The target is a bacterial DUF2283 domain-containing protein, or possibly one domain of it. The binding site lies mainly on a set of strands and their connecting loops, where nonpolar side chains sit among polar and acidic ones.

Target sequence: MKVLYDETNDILDVVFVDTDGTSGVAGYELDDGIILHVSAEWQPIQLTVVNYRRLTALPSIHFQGLARHSEDIRPRLIEIVTSPPVSAFLRLDSQSLYGHLVNPSLLEVCGSV

The starting design is a helical minibinder of 81 residues: NKYVERLEDLVSEFEENDKLDFEAMEELYEEIQEDDEIPEELKRQAIILYALAKQFLKFGSPSEYFKRRFRRFKRKLKRFQ

Co-folded model of the target and the binder:
Amino acid sequence: MKVLYDETNDILDVVFVDTDGTSGVAGYELDDGIILHVSAEWQPIQLTVVNYRRLTALPSIHFQGLARHSEDIRPRLIEIVTSPPVSAFLRLDSQSLYGHLVNPSLLEVCGSV
Amino acid sequence: NKYVERLEDLVSEFEENDKLDFEAMEELYEEIQEDDEIPEELKRQAIILYALAKQFLKFGSPSEYFKRRFRRFKRKLKRFQ
């Protein structure tokens, strides 16, 4: 697992599986600027959070992007998001779809190591 | 206005051919970030588009979500001008 932080643009990328051009990878919006890439087998590939520091300052986020997905997809995404390894980076209440990002001081966010 | 036309060209290419001229996208992004007349909120929205463009090059998805974000950003930028 790699954690990459672009300080200039405030973009956090969490790479769970380091693969390029993998067929069947799909990206799903969880909320504005929060995107989860998933394999065809519904395994997390990469989580991207744009405006990371800004969003972690919010006490709560309503994951409206997640709510807009179809009944075929939404439960699968909720299961992934509420399970390791994704749950280490955001907390989601599966019923209300409110949650928050994990406090930056608890993450070793560094591009140098 | 000038940004809107360039953004529309990128969106049209993407919608028709599933191709993105990333060099053109990156140049547009950098010009927007350096333009003091662009509100900070719009600059933050442009960062989302830039991140999505990089993800598209890496994974080839999400094309429909990416297209929606392009159109939404174009609308906001046009309203601002």
């Amino acid at each position: 697992m790699k954690v990459l932080y672009d300080e200039t643009n405030d973009i956090l990328d969490v790479v769970f599986v380091d693969t390029d051009g993998t067929s069947g990878v799909a990206g799903y919006e969880l909320d504005d600027g929060i995107i989860l890439h998933v394999s065809a087998e519904w395994q997390p590939i990469q989580l991207t959070v744009v405006n990371y520091r800004r969003l972690t300052a919010l006490p709560s986020i309503h994951f409206q992007g997640l709510a807009r997905h179809s009944e075929d997809i939404r439960p699968r995404l909720i299961e992934i998001v509420t399970s390791p390894p994704v749950s280490a980076f955001l907390r989601l209440d599966s019923q209300s779809l409110y949650g928050h990002l994990v406090n930056p001081s608890l993450l070793e966010v560094c591009g140098s190591v | 206005n000038k940004y809107v036309e360039r953004l529309e060209d990128l969106v049209s290419e993407f919608e028709e051919n599933d191709k993105l001229d990333f060099e053109a996208m990156e140049e547009l992004y950098e010009e927007i970030q350096e333009d003091d007349e662009i509100p900070e909120e719009l600059k933050r929205q442009a960062i989302i588009l830039y991140a999505l463009a990089k993800q598209f090059l890496k994974f080839g998805s999400p094309s429909e979500y990416f297209k929606r974000r392009f159109r939404r950003f174009k609308r906001k930028l046009k309203r601002f001008q």

All structures and outcomes here are computed rather than measured, with each mutation's effect deduced from how favorably a predicted interface is rated. Each design is compared with the template, the best design up to that point. Mutations are always in the binder.

## Design 1

Isoleucine 48 to valine, glutamine 55 to tyrosine and phenylalanine 59 to tyrosine give a large predicted loss. In the template, Ile48 rests against target Asp32, Gly33 and Val50, Gln55 hydrogen-bonds to target Thr48, and Phe59 sits among target Val25, His37, Ile45 and Gln46. The variant cannot be placed reliably, so its contacts are unknown and no single mutation can be blamed.

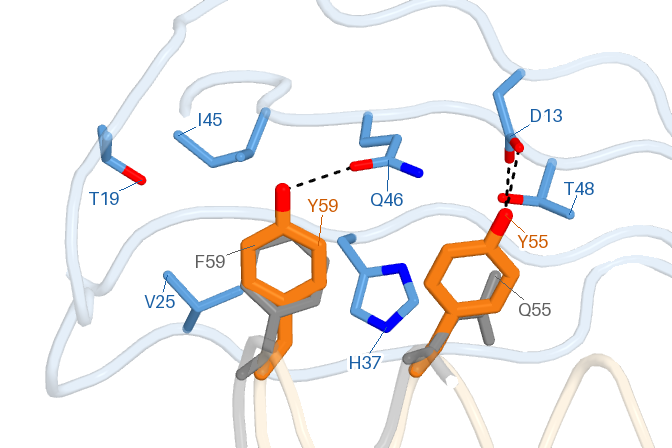
Phenylalanine 59 to tyrosine and glutamine 55 to tyrosine near target Val25, His37 and Thr48, with old side chains gray, new ones orange and target residues blue. The close-ups each come from a single predicted structure, whose polar contacts are dashed; some don't hold up in repeat predictions, and the text doesn't count them.

## Design 2

With isoleucine 47 to valine, lysine 54 to arginine and tyrosine 65 to methionine, the binder is predicted to bind more tightly. Val47 keeps the packing against target Ile11 and Val50. Lys54 only grazed target Asp6, whereas Arg54 forms salt bridges with Asp6 and Asp13. Met65, in helix 4, retains target Glu29 and adds Ile35. Both charge pairing and nonpolar contact may contribute. This becomes the template.

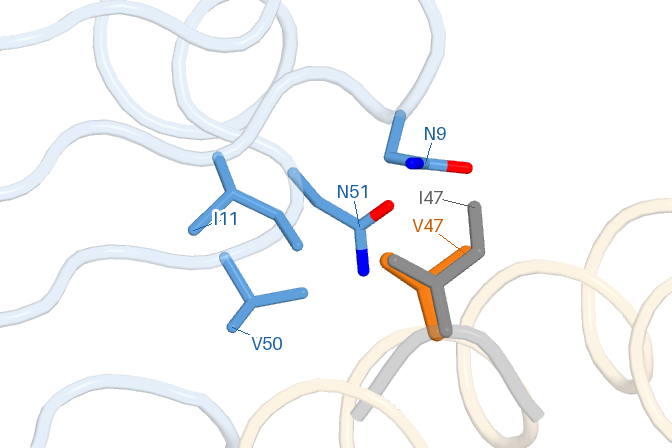
Isoleucine 47 to valine beside target Ile11 and Val50.

## Design 3

Isoleucine 48 to methionine, lysine 58 to histidine and arginine 69 to lysine are together predicted to be harmful. Met48 loses target Val50, and His58 gives up the hydrogen bond to target Gln46. Lys69 preserves the salt bridges to target Glu29 and Asp32, making the other two likelier causes.

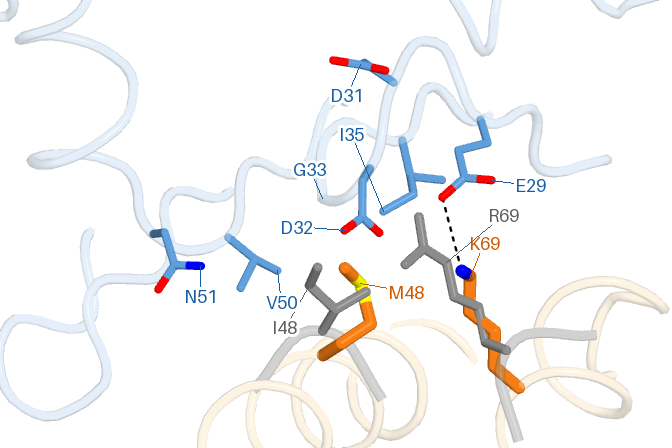
Isoleucine 48 to methionine and arginine 69 to lysine near target Glu29, Asp32 and Val50.

## Design 4

Arginine 44 to tyrosine, phenylalanine 59 to valine and arginine 69 to tyrosine are expected to reduce affinity sharply. No dependable pose emerges. Valine is probably too small to span the four target residues around Phe59, and tyrosine lacks the charge that Arg69 offers to target Glu29 and Asp32.

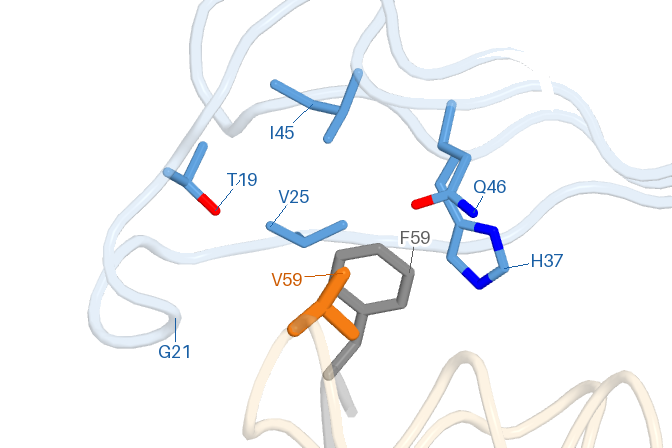
Phenylalanine 59 to valine among target Val25, His37, Ile45 and Gln46.

## Design 5

Tyrosine 29 to methionine, valine 47 to leucine and lysine 58 to tyrosine bring a predicted loss. Met29, in helix 2, cannot replace the hydrogen bond to target Asn9, Leu47 trades target Ile11 for Asn9, and Tyr58 merely brushes target Gln46. New salt bridges, from binder Glu40 to target Arg54 and binder Arg44 to target Asp32, apparently do not compensate.

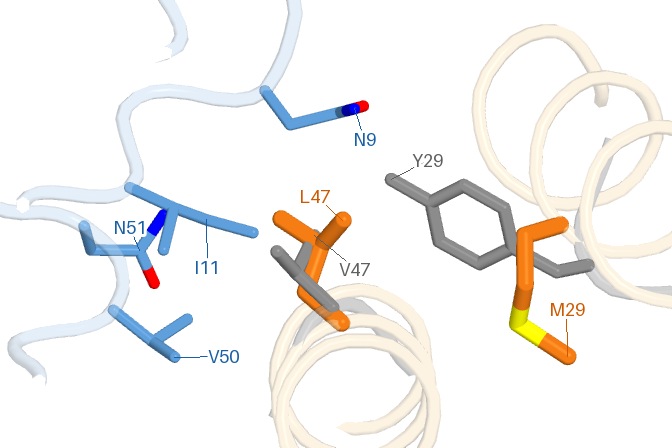
Valine 47 to leucine and tyrosine 29 to methionine near target Asn9, Ile11 and Val50.

## Design 6

The pairing of tyrosine 29 to asparagine with arginine 44 to asparagine is predicted to be harmless. Asn29 still hydrogen-bonds to target Asn9, suggesting that the ring is dispensable. Asn44 loses most of the packing against target Asn51 and Arg54, but also removes a positive charge beside that arginine, so the effects may cancel. The template stays.

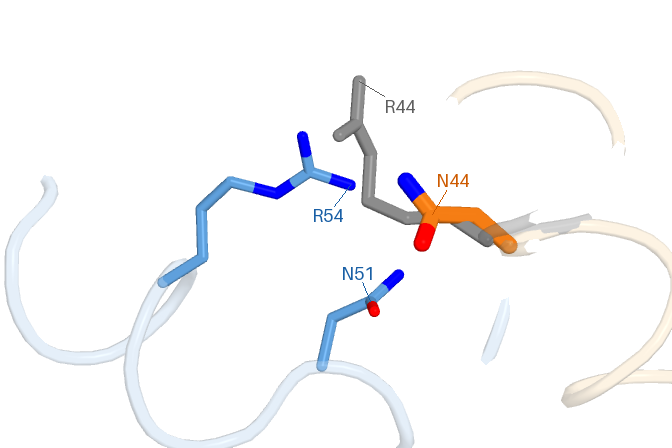
Arginine 44 to asparagine beside target Asn51 and Arg54.

## Design 7

Arginine 44 to serine, isoleucine 48 to threonine and arginine 54 to tyrosine yield a large predicted loss. The binder has no reliable placement. Threonine would put a hydroxyl where Ile48 meets target Val50, and a bulky, neutral Tyr54 could not form salt bridges with target Asp6 and Asp13.

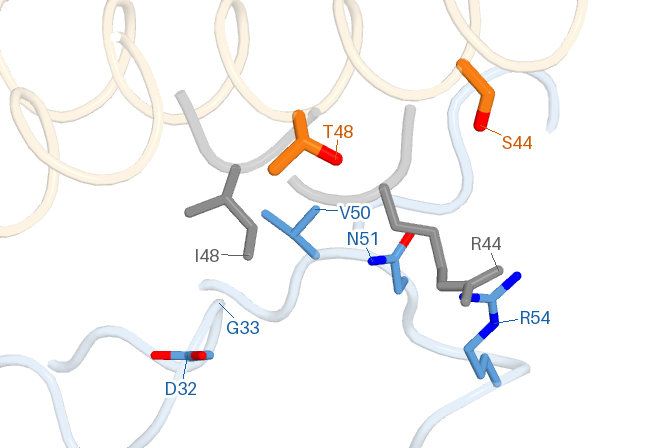
Isoleucine 48 to threonine and arginine 44 to serine near target Asp32, Val50 and Arg54.

## Design 8

After arginine 44 to tryptophan, lysine 58 to serine and methionine 65 to threonine, the binder is predicted to bind far more weakly. Trp44 lies against target Asp32 and Asn51, leaving Arg54. The short Ser58 loses target Gln46, while Thr65 exchanges target Ile35 for a hydrogen bond to the Gly27 backbone. The new contacts seem poor replacements for the old.

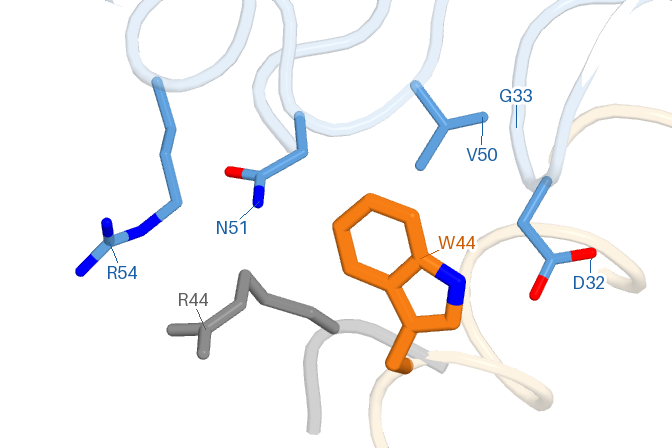
Arginine 44 to tryptophan near target Asp32, Asn51 and Arg54.

## Design 9

Arginine 44 to serine, arginine 54 to tyrosine and methionine 65 to isoleucine are predicted to be very harmful. The pose is again uncertain. Ser44 and Tyr54 recur from design 7, this time with Ile48 intact, which casts suspicion on that pair without separating them or clearing Ile65.

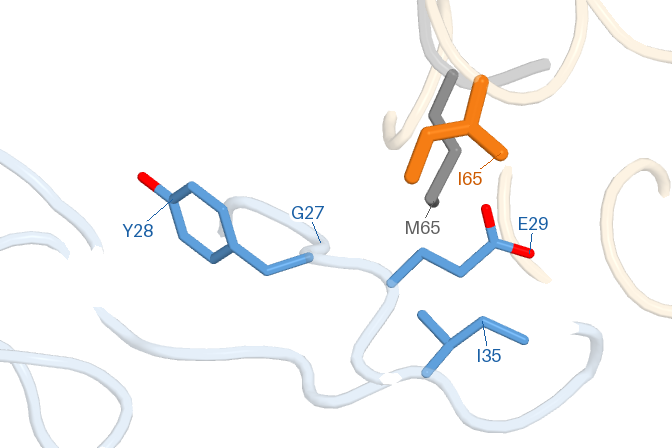
Methionine 65 to isoleucine beside target Glu29 and Ile35.

## Design 10

Valine 47 to asparagine, arginine 54 to asparagine and methionine 65 to asparagine leave predicted affinity about the same. Asn54 loses both salt bridges and Asn65 loses target Ile35. Asn47, however, keeps target Val50 and hydrogen-bonds to Asn51 and the Asn9 backbone, perhaps offsetting those losses. The salt bridges thus appear replaceable. The template is unchanged.

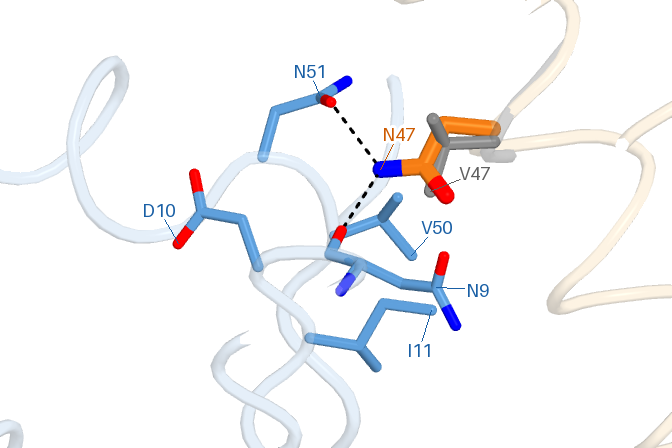
Valine 47 to asparagine among target Asn9, Val50 and Asn51.

## Design 11

Combining isoleucine 48 to glycine with lysine 58 to arginine produces a large predicted loss. Arg58 keeps the hydrogen bond to target Gln46 and adds a backbone one to Gly21. Gly48 abandons target Asp32 and Gly33 and hardly reaches Val50. Glycine is the likelier cause, since it removes packing and tends to destabilize helices.

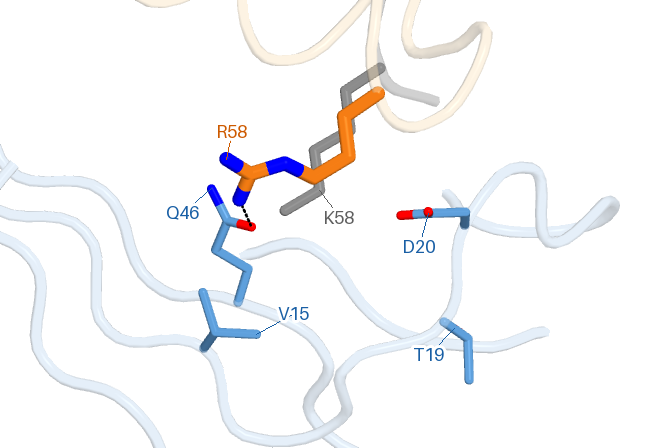
Lysine 58 to arginine near target Thr19 and Gln46.

## Design 12

Glutamine 45 to isoleucine and phenylalanine 59 to glutamate are expected to reduce affinity greatly. No trustworthy pose results. Gln45 had only a glancing contact with target Asp32, so the more plausible problem is a negative charge replacing the ring beside target Val25 and Ile45.

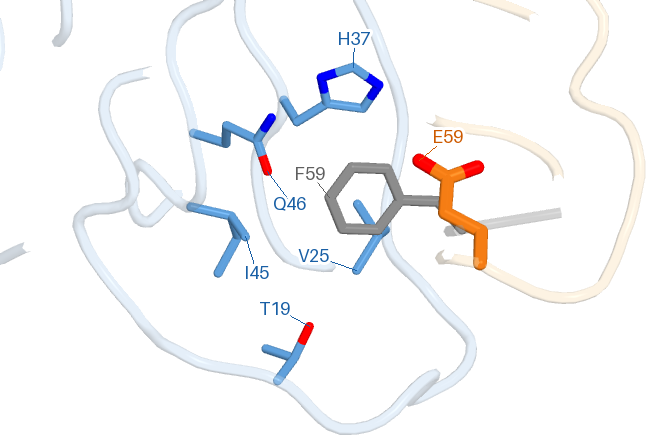
Phenylalanine 59 to glutamate near target Val25, His37 and Ile45.

## Design 13

Tyrosine 29 to asparagine, glutamine 55 to asparagine and serine 61 to alanine give a predicted gain. Asn29 holds the hydrogen bond to target Asn9, and the shorter Asn55 still touches target His37 and bonds to Thr48. In the loop, Ser61 bonded to the backbone of target Val25, whereas Ala61 uses its own backbone to bond to His37. Binder Tyr50 gains target Ile11, while binder Arg54 lets go of target Asp6. A small reseating of the binder may explain the result. All three mutations enter the template.

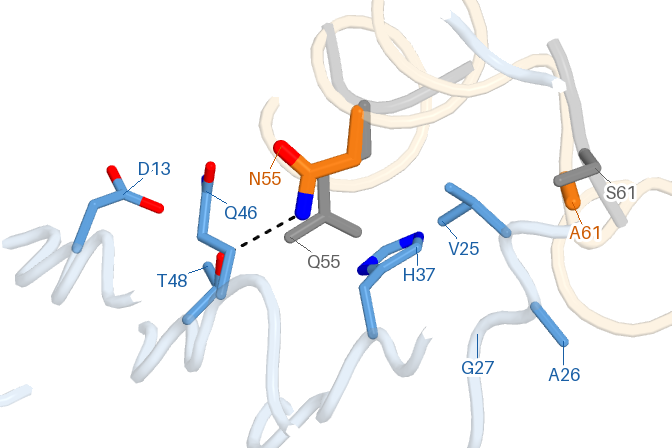
Glutamine 55 to asparagine and serine 61 to alanine near target Val25, His37 and Thr48.

## Design 14

Valine 47 to tyrosine, phenylalanine 59 to histidine and alanine 61 to histidine cause a large predicted loss. With no credible pose, the reasons are conjecture. Tyrosine may crowd the space Val47 fills between target Asn9, Ile11 and Val50, and His59 is smaller and more polar than phenylalanine.

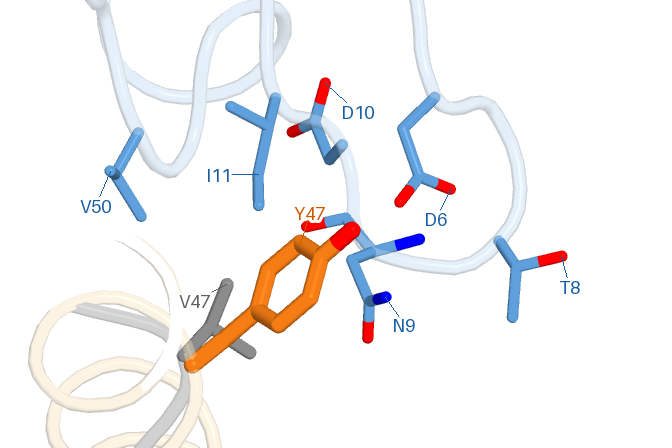
Valine 47 to tyrosine, laid onto the template's pose, near target Asn9, Ile11 and Val50.

## Design 15

A binder carrying glutamine 45 to lysine, phenylalanine 59 to aspartate and arginine 69 to asparagine is predicted to bind much more weakly. Lys45 gains a salt bridge with target Asp32, but Asn69 replaces two with a hydrogen bond to target Glu29. Asp59 bonds to target His37 and forfeits all the ring's packing. The neighboring loop, at Ala61 and Pro62, loses target His37 and Gly27. The added polar contacts appear not to make up for this.

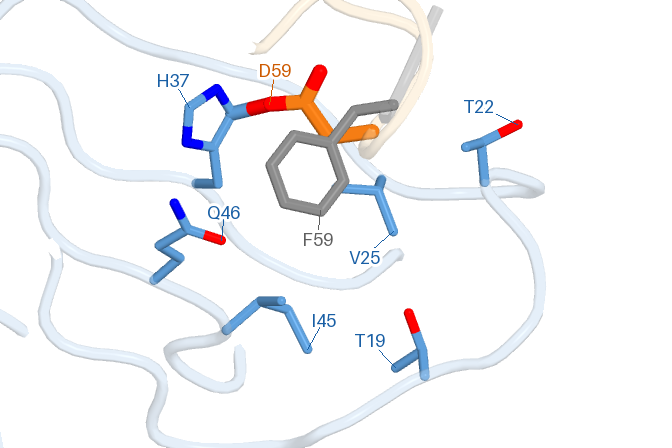
Phenylalanine 59 to aspartate among target Val25, His37, Ile45 and Gln46.

## Design 16

Arginine 54 to lysine, asparagine 55 to glutamate and arginine 68 to leucine are expected to reduce affinity. Lys54 loses the salt bridge to target Asp13. Glu55 keeps the bond to target Thr48 but brings a negative charge near Asp13, a probable repulsion. Leu68 drops only a faint contact with target Glu29. Binder Ala61 and Pro62 again lose their contacts.

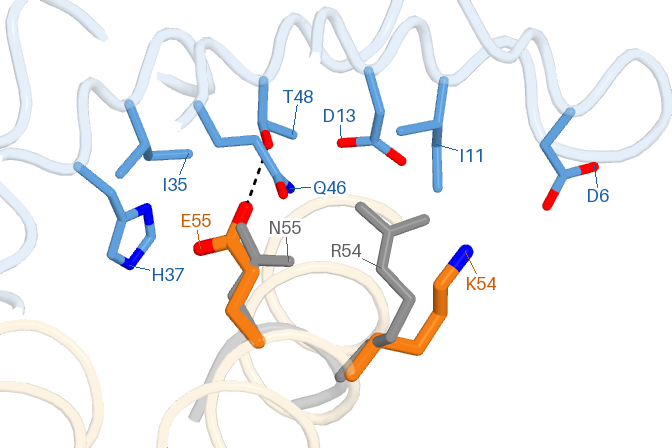
Asparagine 55 to glutamate and arginine 54 to lysine near target Asp6, Asp13 and Thr48.

## Design 17

Lysine 2 to glycine and valine 11 to leucine are together predicted to be helpful. Neither position, near the N terminus and in helix 1 respectively, holds a lasting target contact before or after. The contacts therefore do not explain the gain, although leucine generally suits helices better than valine. This is the new template.

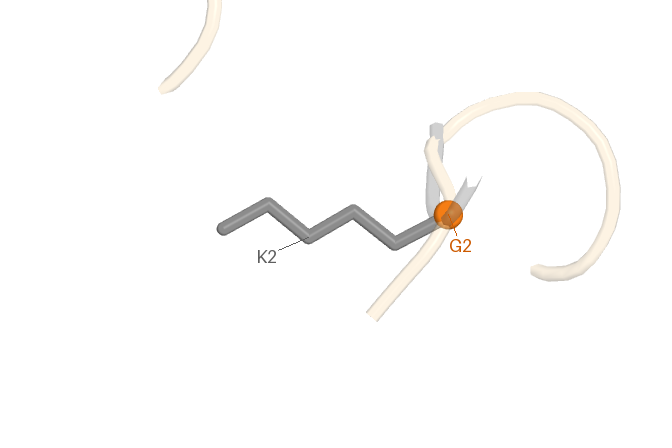
Lysine 2 to glycine, with no target residue close enough to draw.

## Design 18

Phenylalanine 14 to alanine and leucine 42 to valine result in a predicted loss. Neither position engages the target, and elsewhere binder Ala51 and Arg54 actually gain target Ile11 and Asp6. Shrinking two nonpolar side chains may loosen the binder's own fold, which the interface contacts cannot show.

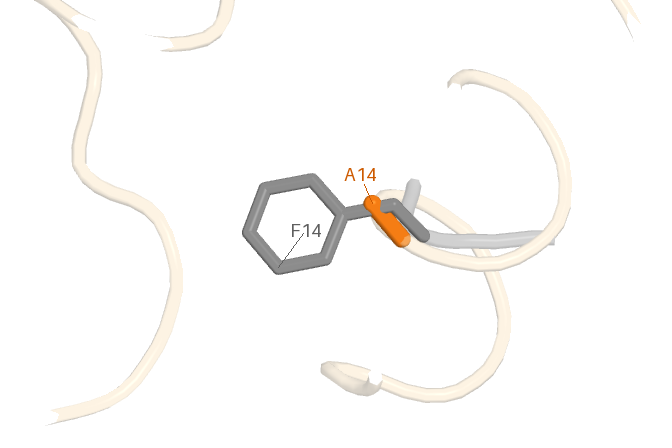
Phenylalanine 14 to alanine, with no target residue in range.

## Design 19

Aspartate 9 to glutamate and glutamate 40 to glutamine are predicted to be harmless. Both are conservative changes at positions without persistent target contact. Binder Met65 loses target Ile35 at no apparent cost, and the template is retained.

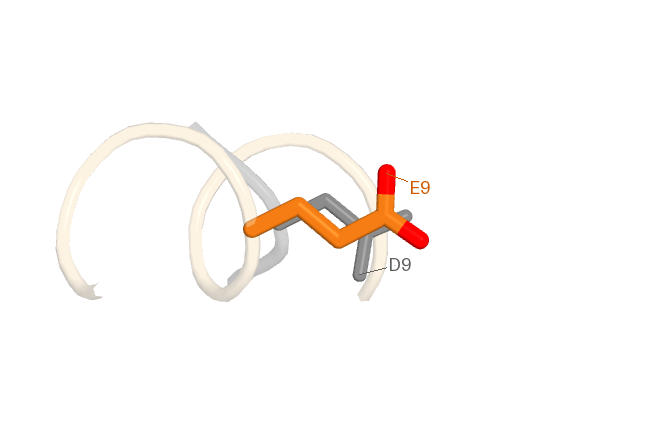
Aspartate 9 to glutamate, with no target residue nearby.

## Final design

The best overall is design 17, which also carries the mutations of designs 2 and 13. Its modelled interface is confident, and it is predicted to bind far more tightly than the starting design.

Final sequence: NGYVERLEDLLSEFEENDKLDFEAMEELNEEIQEDDEIPEELKRQAVILYALARNFLKFGAPSEMFKRRFRRFKRKLKRFQ

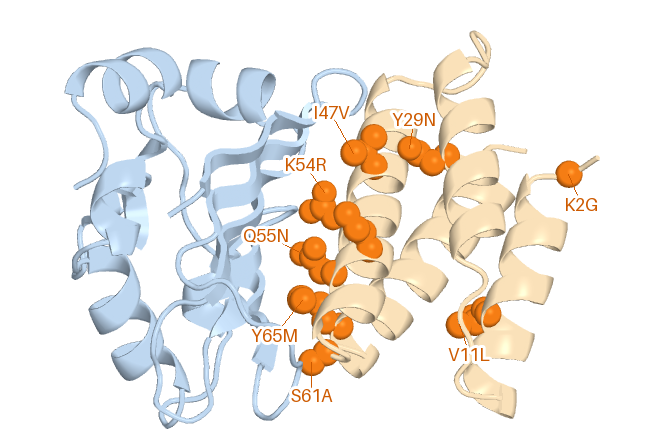
The final complex, with the target pale blue, the binder pale orange and side chains that differ from the start as orange spheres.

## What the target wants

No mutation was tried alone, so these preferences are inferred from combinations. The predictions favor a nonpolar core on binder helix 3, with Phe59 against target Val25, His37, Ile45 and Gln46, and Ile48 against target Asp32, Gly33 and Val50. Every design replacing either has a predicted loss, always large for Phe59. Binder Tyr50 and Leu52 add packing on target Ile11 and Ile35, and position 47 seems to suit a compact valine or asparagine.

Around this core, the predictions favor neutral hydrogen-bonding side chains at 29 and 55, facing target Asn9 and Thr48, and Lys58 reaching target Gln46. They also favor Ala61 in the loop, Met65 beside target Glu29, and a positive charge at 69 for target Glu29 and Asp32. Arg54 pairs well with target Asp13, though it appears replaceable.

On the same computed evidence, avoid shrinking residue 48, charging residue 59, placing an acid near target Asp13, or putting aromatic rings at 44, 47 or 54. Large nonpolar residues away from the interface, such as binder Phe14 and Leu42, are probably best kept too.